The target is a bacterial rRNA small subunit methyltransferase F RNA-binding PUA-like domain-containing protein.

Target sequence: MLGYLLERFGIAPSNFNGYEMLETGKSWWLLRKSSHLERTSGFKVFACGMKAFQKVGQFIKPTTRLMQLFGREATRAVMEITGEELRSLAKGEGIPCNLQVENGYVLLRMYGRYDLGLGLLIGGRVQLQIRKTDLQQISIEP

Starting minibinder sequence: DTLYIVKKGNIVPVEVIDDDGDLWFYAKFELYPGSSVDDVKEYLKDIGIDVNDYEVEEIYLDSN

Predicted structure:
Amino acid sequence: MLGYLLERFGIAPSNFNGYEMLETGKSWWLLRKSSHLERTSGFKVFACGMKAFQKVGQFIKPTTRLMQLFGREATRAVMEITGEELRSLAKGEGIPCNLQVENGYVLLRMYGRYDLGLGLLIGGRVQLQIRKTDLQQISIEP
Amino acid sequence: DTLYIVKKGNIVPVEVIDDDGDLWFYAKFELYPGSSVDDVKEYLKDIGIDVNDYEVEEIYLDSN
């Protein structure tokens, strides 16, 4: 799983050194390693993790939350979009994309700093792959 | 999304569930004497789970 993030997005595996990957059914979880958990004062941390990947048909897709948290480390397959392009995507319209990457997932970013989640690039066009509720969790200011 | 914090004695499970009912974050803590749920909230914020970004449900249960 971490190899895909490096090869597609340029997210270095070292960003995940404090985590272990656990596969559960159709999902993969990043769990914080217990050695990091024992440093918190005032309480013991038995478990701490987030869903990082999920199986969608025959594809394995990074979750929106993973990309919102670690997407700032991406150096490849990042598509900068405007508010108008986001509005078009939200209506279900594809937008043109000239990134020099193979078809597949791309990270949608606004104003150089807001990592929204994934789009799907097919044939020079990108479709939104972010749920509306996940977009509504993001406060964006120009 | 709704962040659930449940305190059962000194054990505090925490979940974040999206509007479709899917769990995507889970943690579980054991409080030492003198600690509280507020300390857990600060830890969560440090790891990227800011309670102010969610609808929060805090539930306090007595344990036997």

All structures and effects on binding described here are computed predictions, not measurements.

## Mutant 1: V16I and Y60F

The conservative edits V16I and Y60F leave predicted binding about the same. They sit on the binder's second and fourth strands, and neither position holds a steady contact with the target before or after, which probably explains the indifference. The starting design remains the baseline.

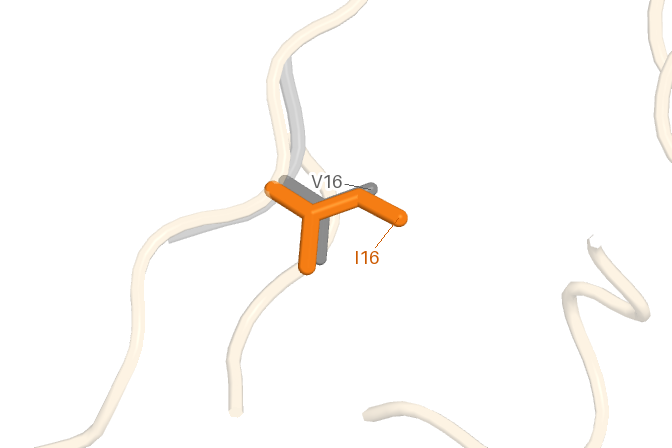
V16I is shown with the old side chain in gray and the new in orange; target residues, blue in close-ups, are too distant to appear here. Only one of the repeated predictions is pictured each time, with dashes for its possible hydrogen bonds; the description keeps to bonds found in a majority of the models.

## Mutant 2: V40A

For V40A, in the binder's helix, the predicted effect is neutral. Valine rests against target F43, whereas the shorter alanine only grazes it. Several other binder residues surround that ring, including F29, L31 and Y32, and may make the contact dispensable. The baseline keeps valine.

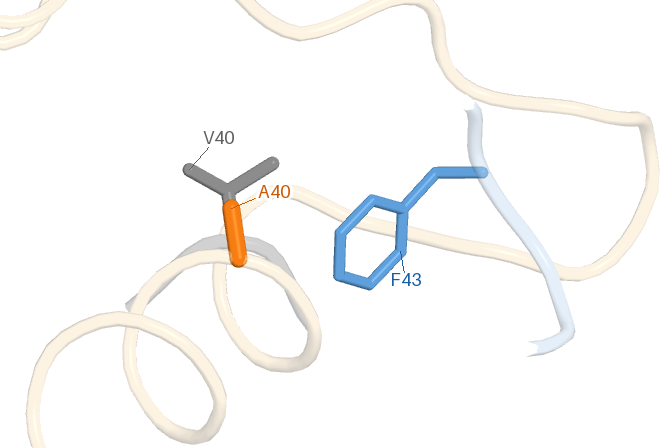
V40A is shown beside target F43.

## Mutant 3: I11N, Y26L, E30P and L31P

Together, I11N, Y26L, E30P and L31P are predicted to impair binding and are not kept. In the baseline, binder I11 brushes target F46, while on the third strand Y26 and L31 lie against target A47 and F43. Binder Y26 and E30 also pair their backbones with target G49 and K44.

The mutant cannot be placed reliably on the target. Proline lacks the amide hydrogen used in strand pairing, so two in a row could disrupt this edge, although no edit is isolated.

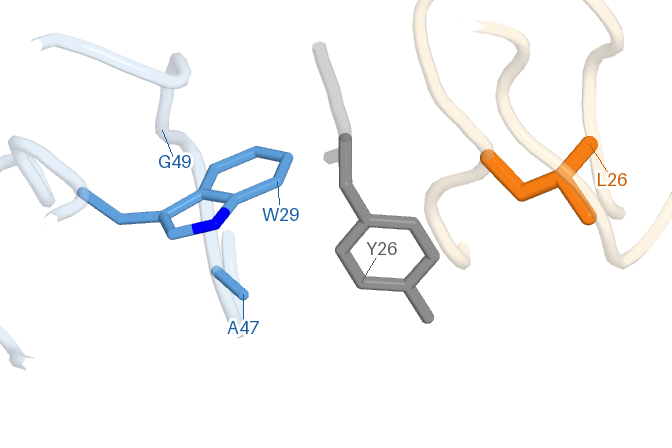
Y26L is overlaid on the baseline pose, with target W29, A47 and G49.

## Mutant 4: D19R, Y26I, F29I and V40W

The predicted effect of D19R, Y26I, F29I and V40W is negative, so the baseline stands. Before the edits, binder D19 touches target T133, Y26 covers target A47, F29 meets target F43 and V45, and V40 adjoins the same F43. No dependable pose emerges afterward. Removing two rings from the third strand, crowding the helix with tryptophan and reversing a loop charge could each contribute.

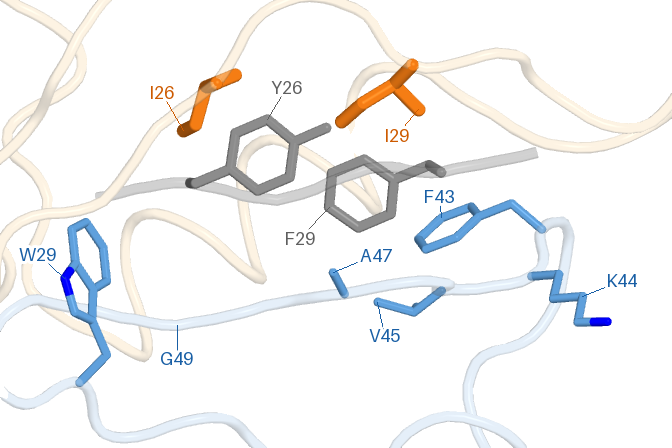
F29I and Y26I are superimposed on the baseline pose near target W29, F43, K44, V45, A47 and G49.

## Mutant 5: K28G

K28G, in the binder's third strand, is predicted to improve binding and enters the baseline. Lysine lies against target F46 and forms backbone hydrogen bonds with target F46 and A47. Glycine keeps those bonds without the side chain. Binder E30 also stops leaning on target F46, while I11, from the second strand, settles against the ring. Removing lysine may make room for this more hydrophobic partner.

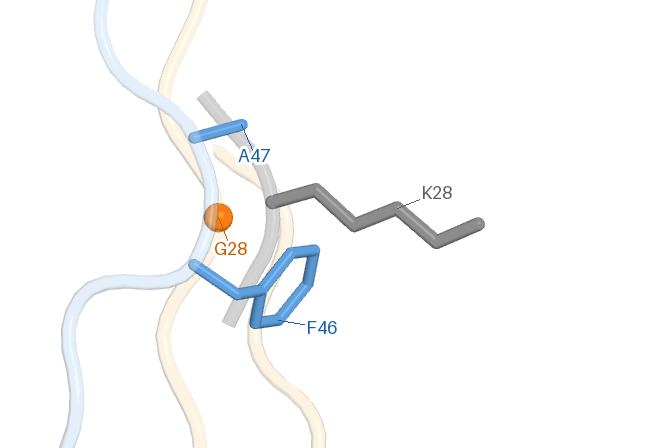
K28G is shown with target F46 and A47.

## Mutant 6: L23Q

L23Q has a strongly negative predicted effect and is not adopted. In the loop just before the binder's third strand, leucine rests on target W29; with glutamine, the binder's placement becomes uncertain. In this sequence, the more polar side chain may unsettle the loop or its packing, but there are no reliable new contacts to confirm that.

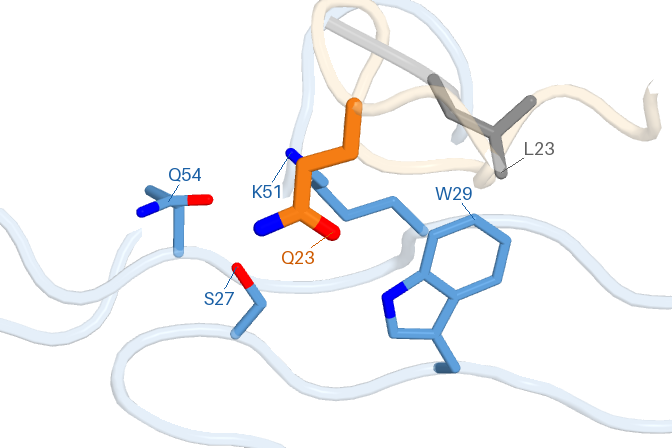
L23Q is laid over the baseline pose among target S27, W29, K51 and Q54.

## Mutant 7: G28V

G28V is predicted to impair binding, so glycine stays. Valine preserves the backbone bonds to target F46 and A47 and, along with binder E30, gains contact with the F46 ring. Meanwhile binder I11, Y26 and Y43 lose their packing against target F46, A47 and T40, respectively. Both lysine and valine fare worse than glycine here, suggesting that a side chain obstructs a closer fit nearby.

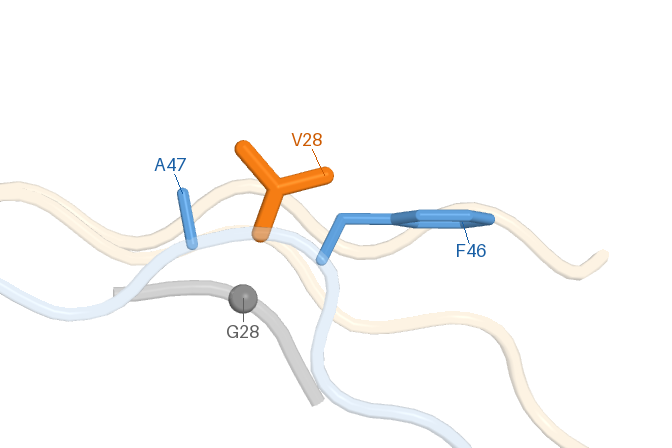
G28V is shown next to target F46 and A47.

## Mutant 8: E30R, V40H, I47A and D53N

Combining E30R, V40H, I47A and D53N is predicted to impair binding severely, and none is retained. In the baseline, binder E30 pairs its backbone with target K44, and V40 contacts target F43. Binder I47, in the helix, skims target R32, C48 and L69, and loop residue D53 just reaches target Q137.

The mutant has no trustworthy pose. Arginine near the positive target K44, or polar histidine beside target F43, could be unfavorable, but their effects cannot be separated from the rest.

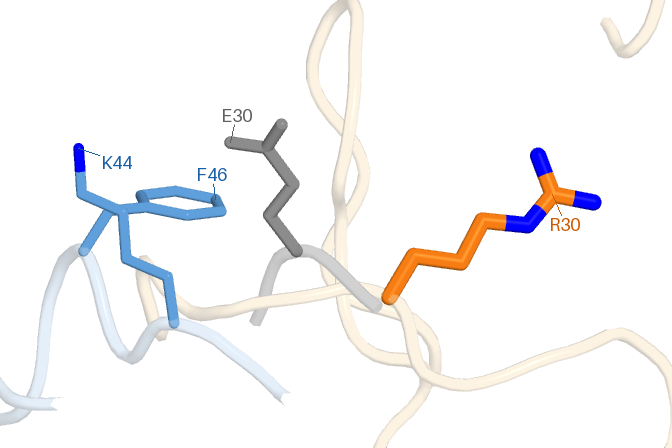
E30R is overlaid on the baseline pose beside target K44 and F46.

## Mutant 9: L23Q and I49W

With the loop edits L23Q and I49W, the predicted effect is strongly negative and the baseline is unchanged. Binder L23 normally meets target W29, while I49 has no stable partner; the mutant's contacts cannot be assigned. L23Q alone gives a large setback on this baseline, so the result says little about tryptophan except that it does not compensate.

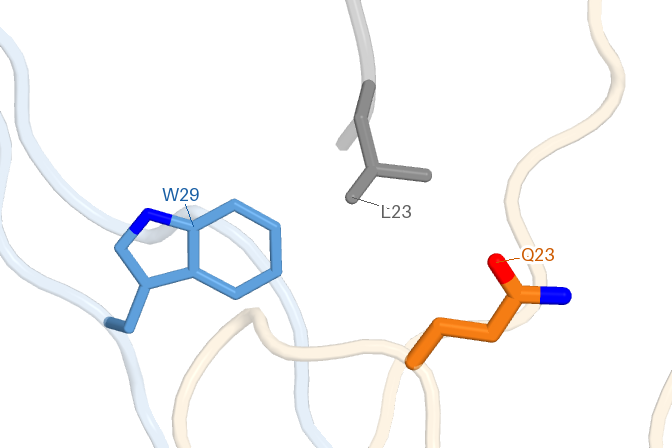
L23Q is superimposed on the baseline pose at target W29.

## Mutant 10: D19Y

D19Y is predicted to impair binding greatly and is dropped. The aspartate lies against target T133, within an acidic binder loop near target R131. With tyrosine, the model finds no convincing arrangement. The lost negative charge or the added bulk may be responsible, though the T133 contact alone does not explain so large an effect.

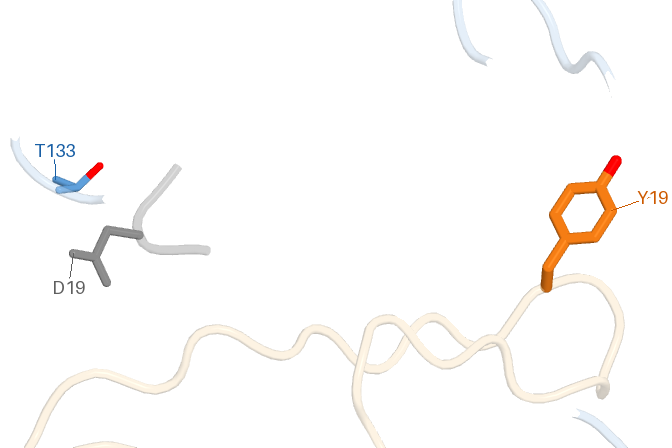
D19Y is laid over the baseline pose next to target T133.

## Mutant 11: K8R and I49W

K8R with I49W is predicted to improve binding greatly, and both join the baseline. Position 8, on the binder's first strand, has no lasting target contact with either side chain. I49 has none either, but W49 reaches target M50 and R65. A broad indole ring suits both methionine and the flat end of arginine, making I49W the likelier contributor, although it is not tested alone.

Elsewhere, binder D1 switches its salt bridge from target R65 to R131, and binder D20 loses its own to R131. Binder W24 shifts from target R65 to T63, and binder Y43 gains a hydrogen bond to target R32.

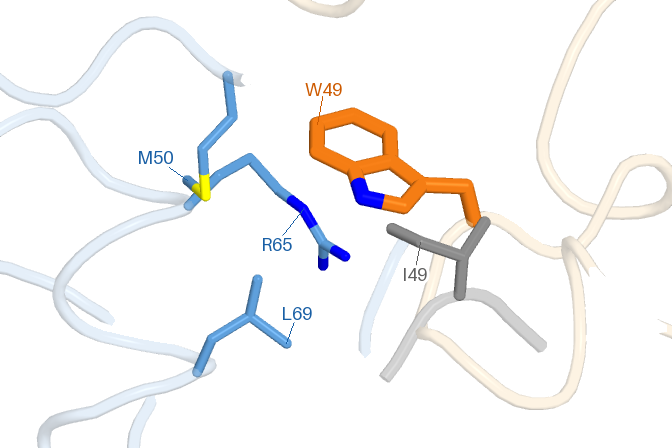
I49W is shown with target M50, R65 and L69.

## Mutant 12: Y54Q

The predicted effect of Y54Q is strongly negative, and tyrosine is kept. This binder loop residue both hydrogen bonds to target Q137 and presses against it, whereas glutamine hardly reaches it. Binder W24 also loses packing with target K51 and T63, and binder Y43 loses its bond to target R32. New contacts with target R65 and R131 do not compensate. The rigid ring and its hydroxyl may help orient the whole binder.

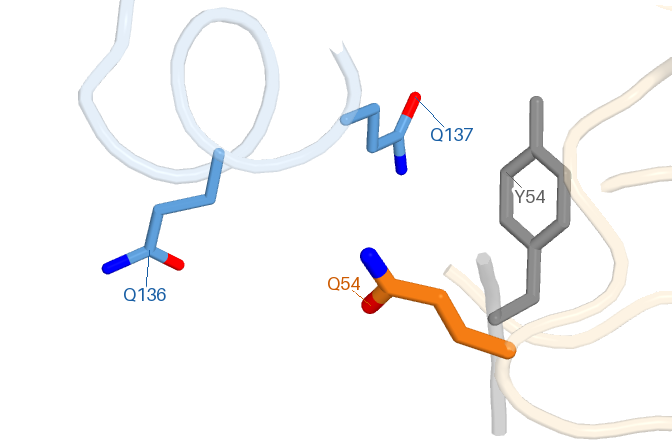
Y54Q is shown near target Q136 and Q137.

## Mutant 13: L23Q and D53T

Pairing L23Q with D53T is predicted to impair binding sharply, leaving the baseline as it is. Binder L23 rests on target W29 and makes a backbone hydrogen bond to target K51, while D53 leans on target Q137. The mutant's position is unresolved. The result resembles the earlier L23Q mutants, but a contribution from D53T cannot be excluded.

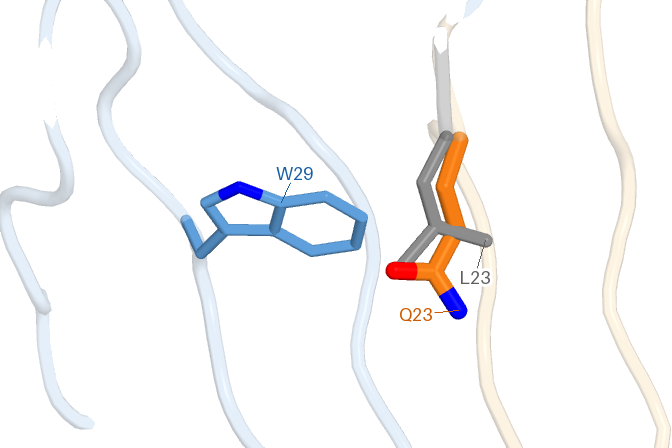
L23Q is shown beside target W29.

## Mutant 14: F25H and I47K

F25H and I47K together have a large negative predicted effect and are set aside. On the binder's third strand, F25 covers target C48, while helix residue I47 lightly touches target C48 and R32. No reliable complex is obtained for the mutant. Both edits make a hydrophobic patch more polar, and lysine brings positive charge toward target R32; either could disturb the interface or the binder's fold.

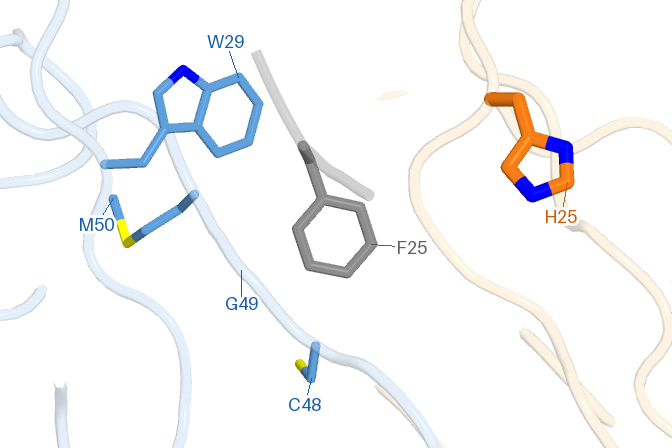
F25H is overlaid on the baseline pose with target W29, C48, G49 and M50.

## Mutant 15: L23I and E30F

L23I plus E30F is predicted to impair binding markedly, so neither carries forward. In this baseline, binder L23 contacts target W29 and K51, and E30 pairs with the backbone of target K44 while touching target F46. The new contacts are uncertain. Isoleucine branches closer to the backbone than leucine, and phenylalanine removes an acid near a target lysine, so the trouble could lie at either end of the pairing strand.

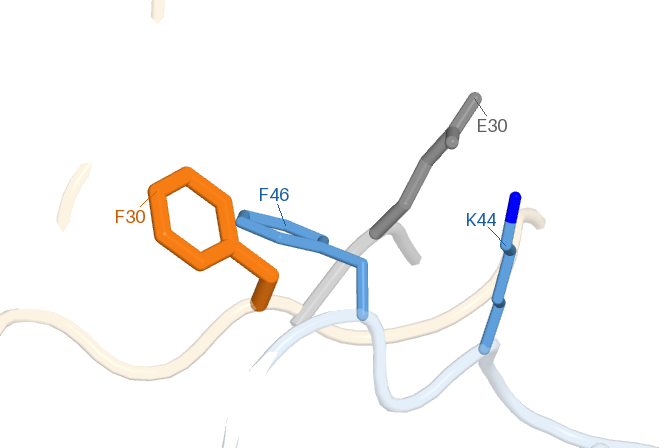
E30F is superimposed on the baseline pose near target K44 and F46.

## Mutant 16: D1R

For D1R, at the binder's N terminus, the predicted effect is strongly negative. Aspartate forms a salt bridge with target R131 but also sits near the like-charged target D134. Arginine yields no credible pose, suggesting that losing the bridge and facing R131 with a positive charge outweighs any relief near D134. The baseline retains D1.

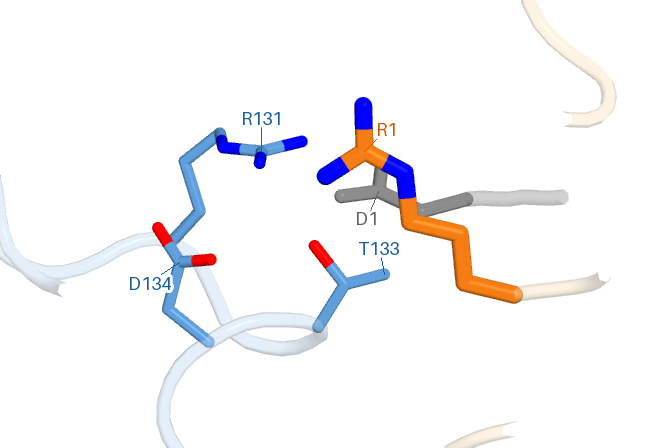
D1R is laid over the baseline pose with target R131, T133 and D134.

## Mutant 17: P13V, L23Q, V51P and D53T

The combination of P13V, L23Q, V51P and D53T is predicted to improve binding and becomes the baseline. Binder Q23 keeps leucine's packing on target W29 and its backbone hydrogen bond to target K51. Binder T53 hydrogen bonds to target Q137, which aspartate only rested against, and W49 extends its contacts to target L69.

Mutant 13 carries L23Q and D53T on the same baseline and fares far worse, so the difference lies with P13V, V51P or both. Neither position, on the second strand and in a loop respectively, steadily touches the target before or after. Valine may regularize the strand and proline may stiffen the loop bearing W49, but direct contacts do not explain the reversal.

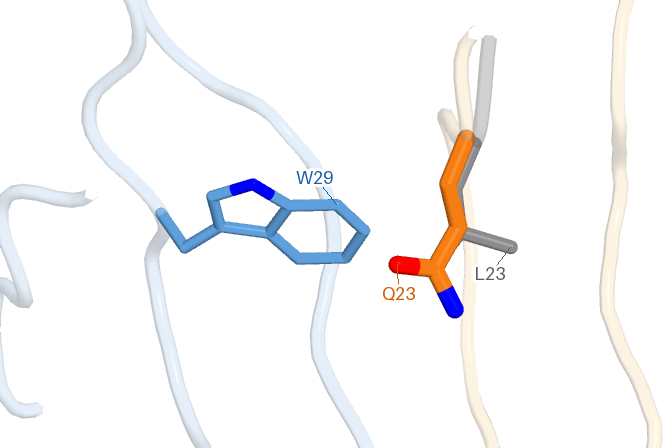
L23Q is shown against target W29.

## The final design

Mutant 17 is the best design overall, with predicted binding far better than the start. It carries K8R, P13V, L23Q, K28G, I49W, V51P and D53T.

Final sequence: DTLYIVKRGNIVVVEVIDDDGDQWFYAGFELYPGSSVDDVKEYLKDIGWDPNTYEVEEIYLDSN

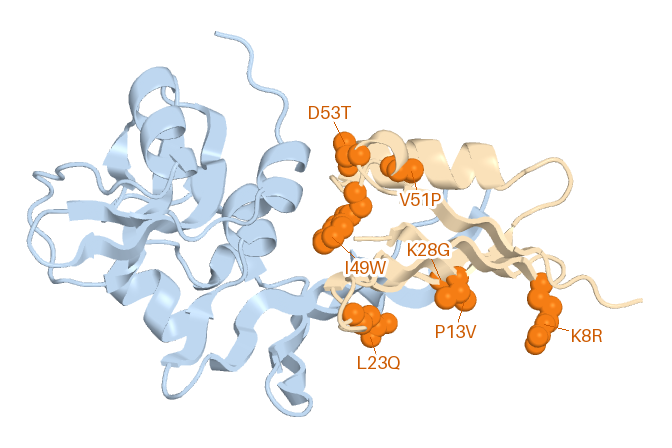
The whole final complex shows the target in pale blue and the binder in pale orange, with side chains that differ from the start as orange spheres.

## What the target wants from a binder

The predictions favor a binder strand whose backbone pairs along target G42 to K51, through binder positions 24, 26, 28, 30 and 32. Glycine is the best residue tried at 28, apparently letting binder I11 reach target F46. Aromatic and aliphatic side chains flank the pairing: binder F25 and Y26 meet target C48 and A47, while F29, L31, Y32 and Y43 surround target F43. Binder position 40 accepts valine or alanine.

Beyond the strand, the favored binder has a large aromatic at 49 against target M50, R65 and L69, tyrosine at 54 and a hydrogen-bonding side chain at 53 for target Q137, and an acid at 1 for target R131. Binder position 23 needs care: leucine suits target W29 in several backgrounds, whereas glutamine is tolerated only alongside P13V, V51P and D53T.

Single edits argue against D1R, D19Y, G28V, Y54Q and L23Q on its own. With less certainty, because the edits come in groups, the predictions also disfavor prolines in the pairing strand, loss of its aromatic rings, replacement of binder E30 and polar residues around target C48.